Interviewer: What chemical problem does this site pose for a binder?

Designer: The target is a tail terminator from an unclassified Caudoviricetes phage, possibly just one domain of it. Its strands and loops mix acidic, basic and hydrophobic side chains, so a nanobody must accommodate both kinds of charge while finding nonpolar surface to bury. The structures and outcomes discussed here are all computed predictions, and none comes from an assay.

Interviewer: Here are the sequences, each numbered sequentially along its chain, without an antibody numbering scheme.

Target: MPRITTDPGILAAARNAIEILLRFKGVEVAVVRRGEPIAKPGGGHDRAPSVFLAPQTFAMSQLGDDEAIDGDNGDTPILKRVYALTARHDADLQADDTWEDDEAVYRVDTVNSSNGFKVSATVVGFVKVGE

Starting nanobody: QVQLVESGGGLVQAGGSLRLSCAASGATSDLFRMTWFRQAPGKEREFVAAVLWRSGSTTYLPSVKGRFTISRDNAKNTVYLQMSSLKPEDTAVYYCGGFGLDYSRGGDLKHYWGQGTQVTVSS

Co-folded model of the target and the binder:
Amino acid sequence: MPRITTDPGILAAARNAIEILLRFKGVEVAVVRRGEPIAKPGGGHDRAPSVFLAPQTFAMSQLGDDEAIDGDNGDTPILKRVYALTARHDADLQADDTWEDDEAVYRVDTVNSSNGFKVSATVVGFVKVGE
Amino acid sequence: QVQLVESGGGLVQAGGSLRLSCAASGATSDLFRMTWFRQAPGKEREFVAAVLWRSGSTTYLPSVKGRFTISRDNAKNTVYLQMSSLKPEDTAVYYCGGFGLDYSRGGDLKHYWGQGTQVTVSS
């Protein structure tokens, strides 16, 4: 398979296709990055405050079927949903980055940025049912 | 890794008010949502109100909207349910629930429950 990242013209065209995708399907996200672990007085464990990153544009599409979790009585059941995320080649994204909206909490599982024209990621969402 | 303790229940006359508290301890930075439920004798557990931990966005059971207010104090890791205009049908055990990500188990969802606090509204 030819490698897109070794031809400057093909690389530019691939990056432009990502820009087009994001223009039509992108959502703007301020990712939250977890702070470093810290010890607290009294022997507890905590982390430095999380940091909001500057807004970035991501496209996401659902992979596969929802998985229902927590049938344990109480709140409305929650769905675990997996997404493919696409972003610009220079997006700032790491495993365990999170964000939330009115429908779900999202967590980055894996990140692949080796191809030079986009960042790809697997994202897990925890979606409320019946809200 | 997260423990939830409810308090503030009791006996109150119809039309009265109570404030319930849910104190969270442990790895609370990984919580994303806190919820109040209630269960009356012989009935299924019922959602009452929820608050997203980071954004503060709130959701309510329609029958309590306008009478109950969920809020949080991040400095104290505590969620409150302010209940006003109480009615006999609000009588129940009220439970605090929490949902968070357990990074020690790959970042999957984990839920936590308190033991409940009794609210009794007399006519």

What happens with Phe99Val, in the nanobody's CDR3?

Designer: It is predicted to be neutral. The starting design has no reliable placement on the target, and swapping the aromatic ring for a small, branched side chain does not supply one. The starting sequence remains the working design.

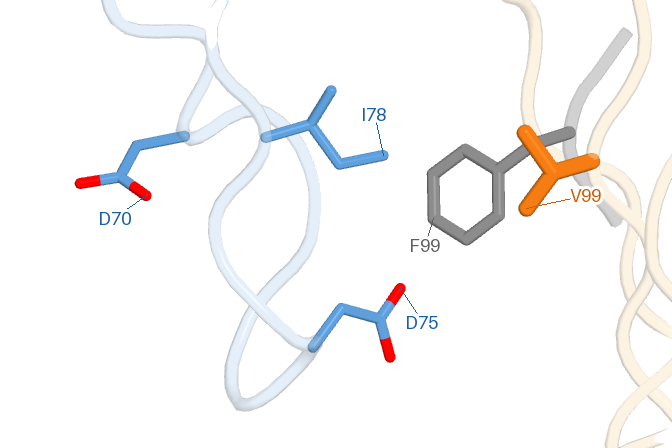
Phe99Val is shown with target Asp70, Asp75 and Ile78, with the old side chain gray, the new one orange and target residues blue, as in all the close-ups. Each close-up shows one of several predicted models, with close polar atoms joined by dashes; some don't hold up in repeat predictions, and the text doesn't count them.

Interviewer: And Leu101Val, in the same loop?

Designer: That scores below the working design and is dropped. Valine is still hydrophobic but shorter, and it branches closer to the backbone. With the pose uncertain before and after, I cannot point to a lost contact.

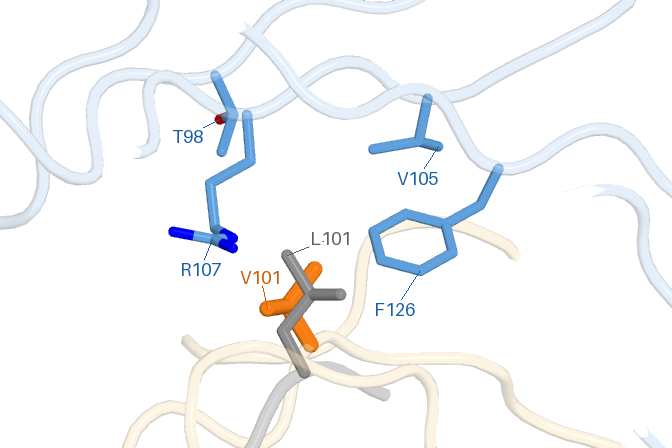
Leu101Val is shown with target Thr98, Val105, Arg107 and Phe126.

Interviewer: What about Phe32Ile/Arg33Gly in CDR1?

Designer: The pair is predicted to be deleterious. It removes an aromatic ring and a positive charge together, and glycine tends to loosen a loop. The binding arrangement is still unresolved, so neither substitution can be singled out, and neither is kept.

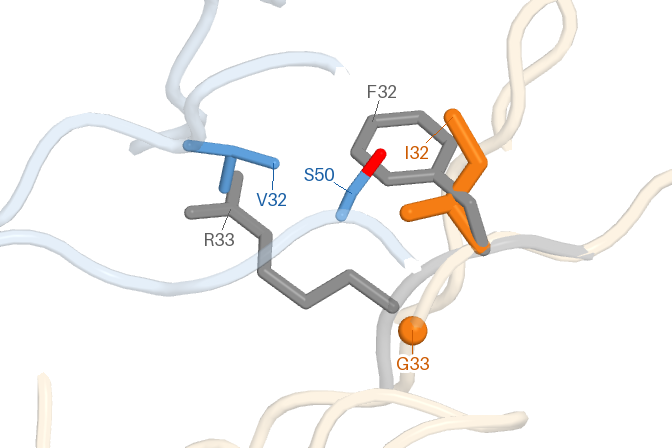
Phe32Ile/Arg33Gly is shown with target Val32 and Ser50, with the old binder laid onto the new pose.

Interviewer: Suppose Arg33 stays and the only substitution is Phe32Val.

Designer: That is also inferior by the score. Both variants that shrink Phe32 fare worse, which suggests that its bulk or its ring is useful. Without a trustworthy pose, the contacts cannot say why.

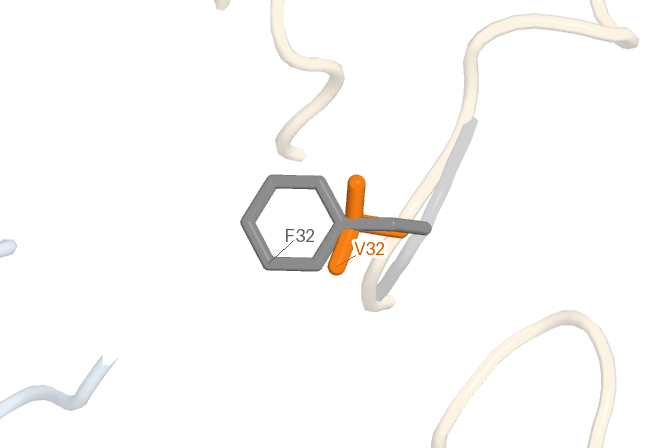
Phe32Val is shown with the old binder laid onto the new pose, with no target residue near enough to draw.

Interviewer: How does Asp108Ala fare in CDR3?

Designer: It is predicted to be harmful. A carboxylate that could form salt bridges or hydrogen bonds gives way to a methyl group, but neither version docks convincingly enough to identify a partner. We still have the starting sequence.

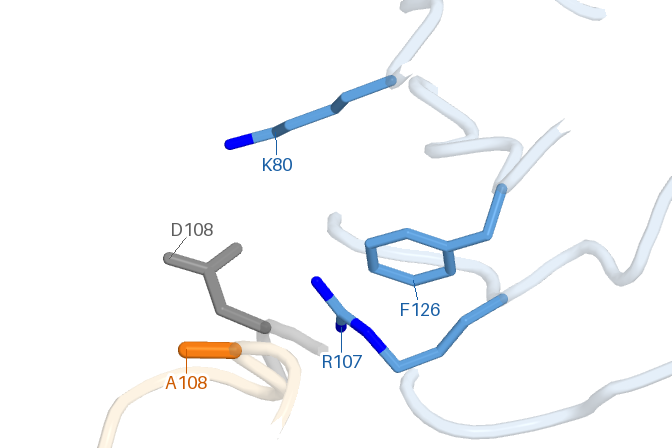
Asp108Ala is shown with target Lys80, Arg107 and Phe126.

Interviewer: What does Phe99Leu do?

Designer: It scores far above the starting sequence and becomes the working design. There is now a pose to interpret, yet Leu99 makes no consistent contact with the target, so its contacts do not explain the gain. Leucine may let CDR3 adopt a suitable shape. Since valine here makes no difference, simply removing the ring is evidently not enough.

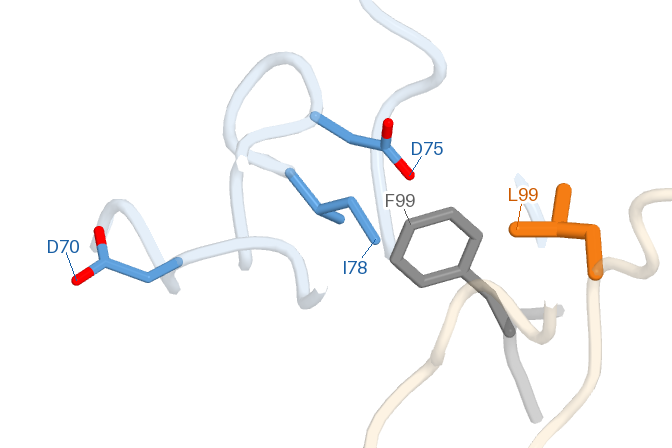
Phe99Leu is shown with target Asp70, Asp75 and Ile78.

Interviewer: On that background, what about Arg33Ala in CDR1?

Designer: It is predicted to be strongly deleterious. Arg33 sits near the target's Lys128, so one might expect that removing it would relieve repulsion between like charges. Instead, the pose becomes unreliable again. I infer that the arginine contributes more than that repulsion costs, perhaps by complementing the acidic residues nearby. It stays.

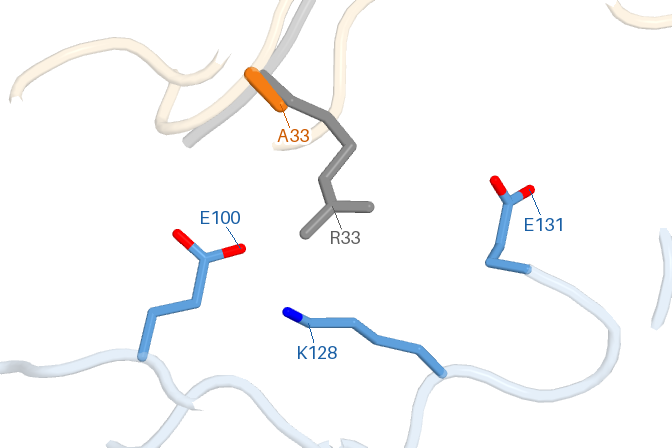
Arg33Ala is shown with target Glu100, Lys128 and Glu131, with the variant laid onto the earlier design's pose.

Interviewer: What is the prediction for Leu52Arg, in CDR2?

Designer: This one is helpful by the prediction and joins Phe99Leu in the working design. Leu52 has no stable partner on the target, whereas Arg52 forms salt bridges with the target's Glu100 and Asp102. A long, positively charged side chain can reach and pair with carboxylates that leucine cannot use, which probably accounts for the improvement.

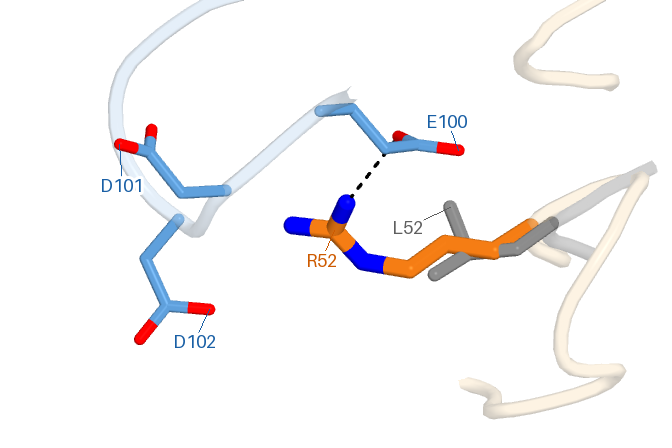
Leu52Arg is shown with target Glu100, Asp101 and Asp102.

Interviewer: And Leu99Val/Lys110Val, both in CDR3?

Designer: Together they score below the working design. By now Leu99 rests against target Lys128, and valine shifts that contact to Val129. Lys110 grazes target Asp72 and Ile78, while Val110 only brushes Asp72.

Elsewhere, the nanobody's Arg54 loses its packing on target Phe52, and its Asp108 comes away from Ile69. Arg33 is no longer close to Lys128, but any relief is apparently outweighed. The cost cannot be divided between the substitutions, and both are discarded.

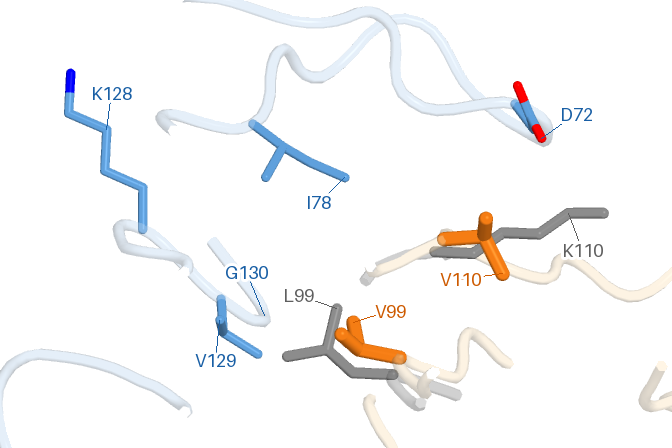
Leu99Val/Lys110Val is shown with target Asp72, Ile78, Lys128, Val129 and Gly130.

Interviewer: How about Tyr103Thr, also in CDR3?

Designer: The variant is far inferior by the score. Tyr103 lies against the target's Arg34, Asp96 and Arg107, where a broad ring with a polar tip suits flat guanidinium groups and a carboxylate. Threonine gives that up and makes a backbone hydrogen bond to target Arg47.

The nanobody's Asp30 also gains a salt bridge to Arg47, while its Arg54 leaves Phe52. The interface seems to rearrange, and the new polar contacts do not appear to repay the lost packing. Tyrosine is retained.

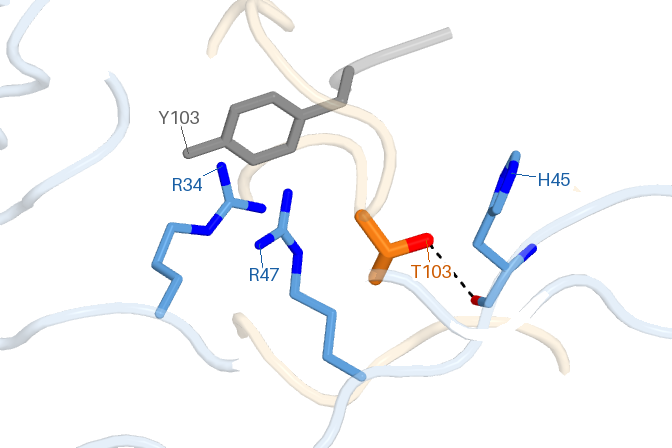
Tyr103Thr is shown with target Arg34, His45 and Arg47, with the old binder laid onto the new pose.

Interviewer: What happens with Gly107Glu in CDR3?

Designer: It is predicted to be very harmful. The nanobody's Gly107 makes a backbone hydrogen bond to the target's Arg107, which happens to share its number. Glutamate might seem a natural partner for arginine, but it finds no lasting contact. Neighbouring Gly106 loses its own backbone bond to that arginine, Phe32 leaves target Glu100, and Arg54 leaves Phe52. The loop may need glycine's small size or backbone freedom, so the working design is unchanged.

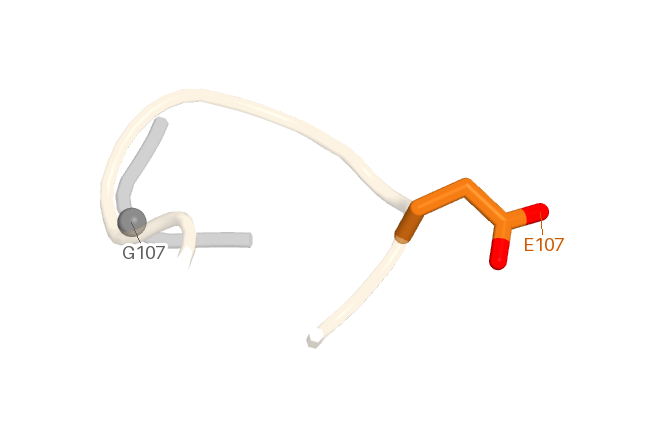
Gly107Glu is shown with the old binder laid onto the new pose, with no target residue close enough to appear.

Interviewer: And Arg54Ser, in CDR2?

Designer: That scores far below the working design and is set aside. Arg54 packs against target Val32 and Phe52 and hydrogen-bonds to Thr98. Serine keeps only the contact with Phe52. Arginine's value here seems to lie in its reach, offering a long surface for packing as well as hydrogen-bond donors.

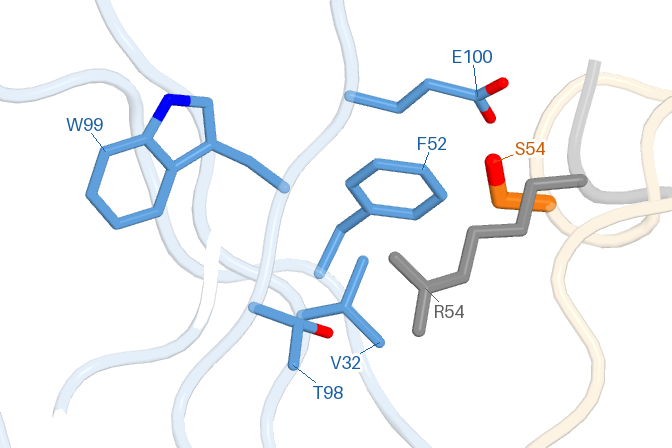
Arg54Ser is shown with target Val32, Phe52, Thr98, Trp99 and Glu100.

Interviewer: What about Gly107Ala?

Designer: It is predicted to be strongly deleterious, so glycine stays. Ala107 makes only glancing contact with target Arg107, and the backbone hydrogen bonds from both positions 106 and 107 disappear. Because a methyl group is enough to do this, glutamate's charge is unlikely to be the whole explanation for the earlier result.

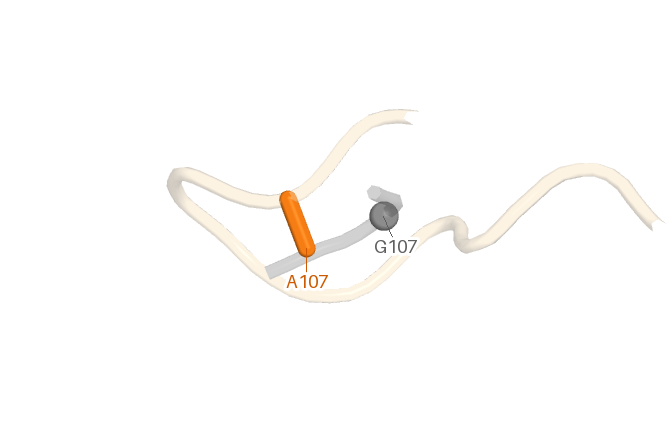
Gly107Ala is shown with the old binder laid onto the new pose, with no target residue within drawing range.

Interviewer: How does Thr35Asn/His111Arg fare, with one substitution in CDR1 and one in CDR3?

Designer: The pair is predicted to be beneficial, and both enter the working design. Thr35 scarcely reaches target Glu131, whereas Asn35 hydrogen-bonds to its backbone. Arg111 preserves histidine's packing against target Asp75 and Ile78 and adds hydrogen bonds to the backbone of Thr76 and Val129.

The nanobody's Phe47, in the framework, and Thr59, in CDR2, also settle against Glu131. Leu99 packs against Val129, and Arg33 is no longer near Lys128. The longer polar side chains plausibly help secure the target's C-terminal stretch, though neither can be credited alone.

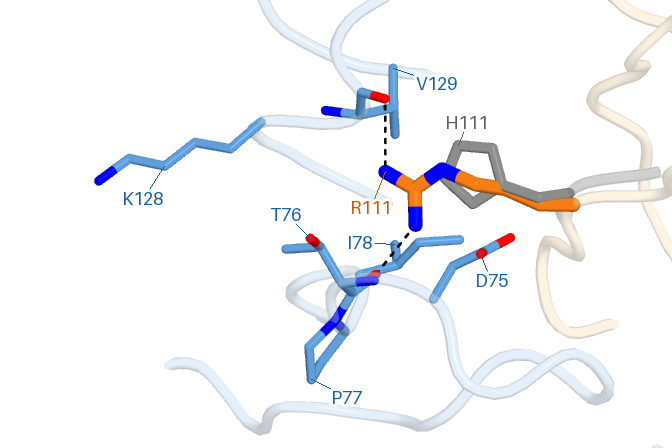
His111Arg is shown with target Asp75, Thr76, Pro77, Ile78, Lys128 and Val129.

Interviewer: With those in place, what does Gly107Thr do?

Designer: It is far inferior by the score and is not kept. Threonine packs against target Arg107, Asp109 and Val124, and the nanobody's Arg33 gains packing and a hydrogen bond to the backbone of Val129. But glycine's backbone bond goes, Phe32 leaves Glu100, and Asn35 and Thr59 lose their contacts with Glu131. As with glutamate and alanine, a side chain here seems to disturb the wider fit, even when it makes contacts of its own.

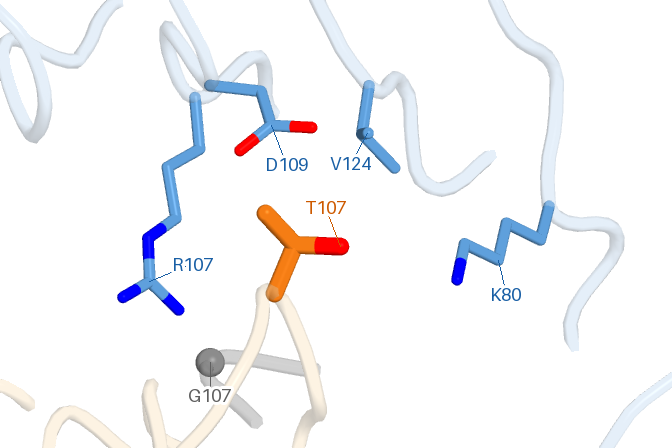
Gly107Thr is shown with target Lys80, Arg107, Asp109 and Val124.

Interviewer: And Leu99Asn/Leu101Glu in CDR3?

Designer: That combination is predicted to be severely harmful. In the working design, Leu99 packs against target Val129, and Leu101 against Arg107 and Phe126. With both made polar, no dependable pose remains. Losing hydrophobic packing is a reasonable explanation, since burying an amide or carboxylate costs its interactions with water. The individual effects cannot be separated.

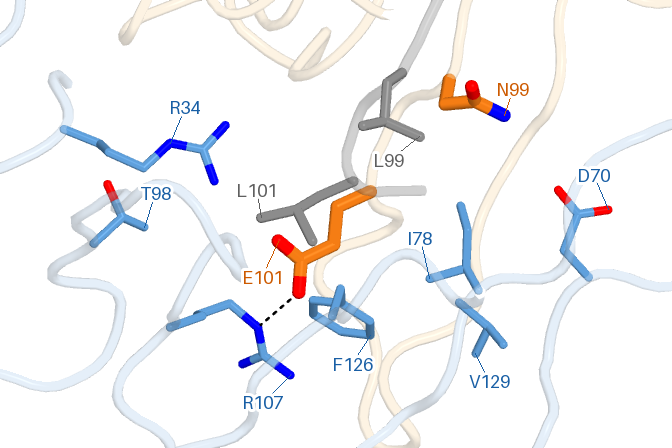
Leu99Asn/Leu101Glu is shown with target Arg34, Asp70, Ile78, Thr98, Arg107, Phe126 and Val129.

Interviewer: Which design comes out best overall?

Designer: The one carrying Thr35Asn/Leu52Arg/Phe99Leu/His111Arg. It scores far above the start and has a confidently predicted interface, although whether it really binds is unknown.

Final nanobody: QVQLVESGGGLVQAGGSLRLSCAASGATSDLFRMNWFRQAPGKEREFVAAVRWRSGSTTYLPSVKGRFTISRDNAKNTVYLQMSSLKPEDTAVYYCGGLGLDYSRGGDLKRYWGQGTQVTVSS

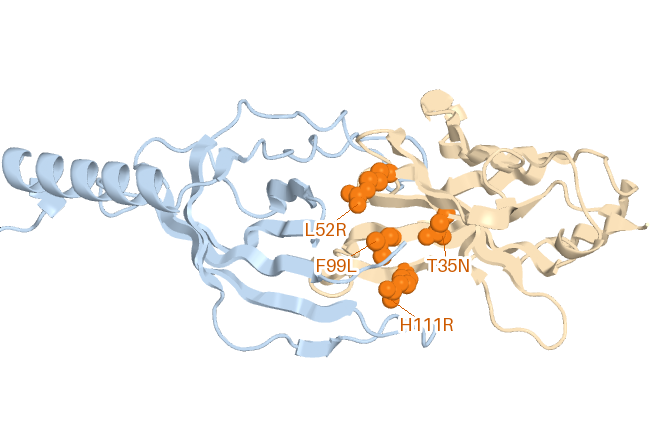
The whole final complex is shown with the target pale blue, the binder pale orange and the side chains that differ from the start as orange spheres.

Interviewer: So what does this target want from a binder?

Designer: The predictions favor a CDR3 that covers the target's hydrophobic patch with leucines: Leu99 against Val129, Leu101 against Phe126 and Arg107, and Leu109 against Ile78, Val105, Phe126 and Val129, though position 109 is never varied. They favor aromatic rings too, with Tyr103 over target Arg34, Asp96 and Arg107, and Phe32 over Thr98, Glu100 and Val105. Gly106 and Gly107 offer their backbone to target Arg107.

Around that core, they favor matched charges and long hydrogen-bond donors. The nanobody's Arg33 and Arg52 pair with target Glu100, its Asp108 with Lys80, and its Asp30 with Arg34. Arg54 spans target Val32, Phe52 and Thr98, while Asn35 and Arg111 engage exposed target backbone.

They disfavor shrinking those aromatics, truncating Arg33, Arg54 or Asp108, making Leu99 and Leu101 polar together, and adding a side chain at binder position 107. A new contact is a poor bargain when it displaces those already holding the modelled complex together.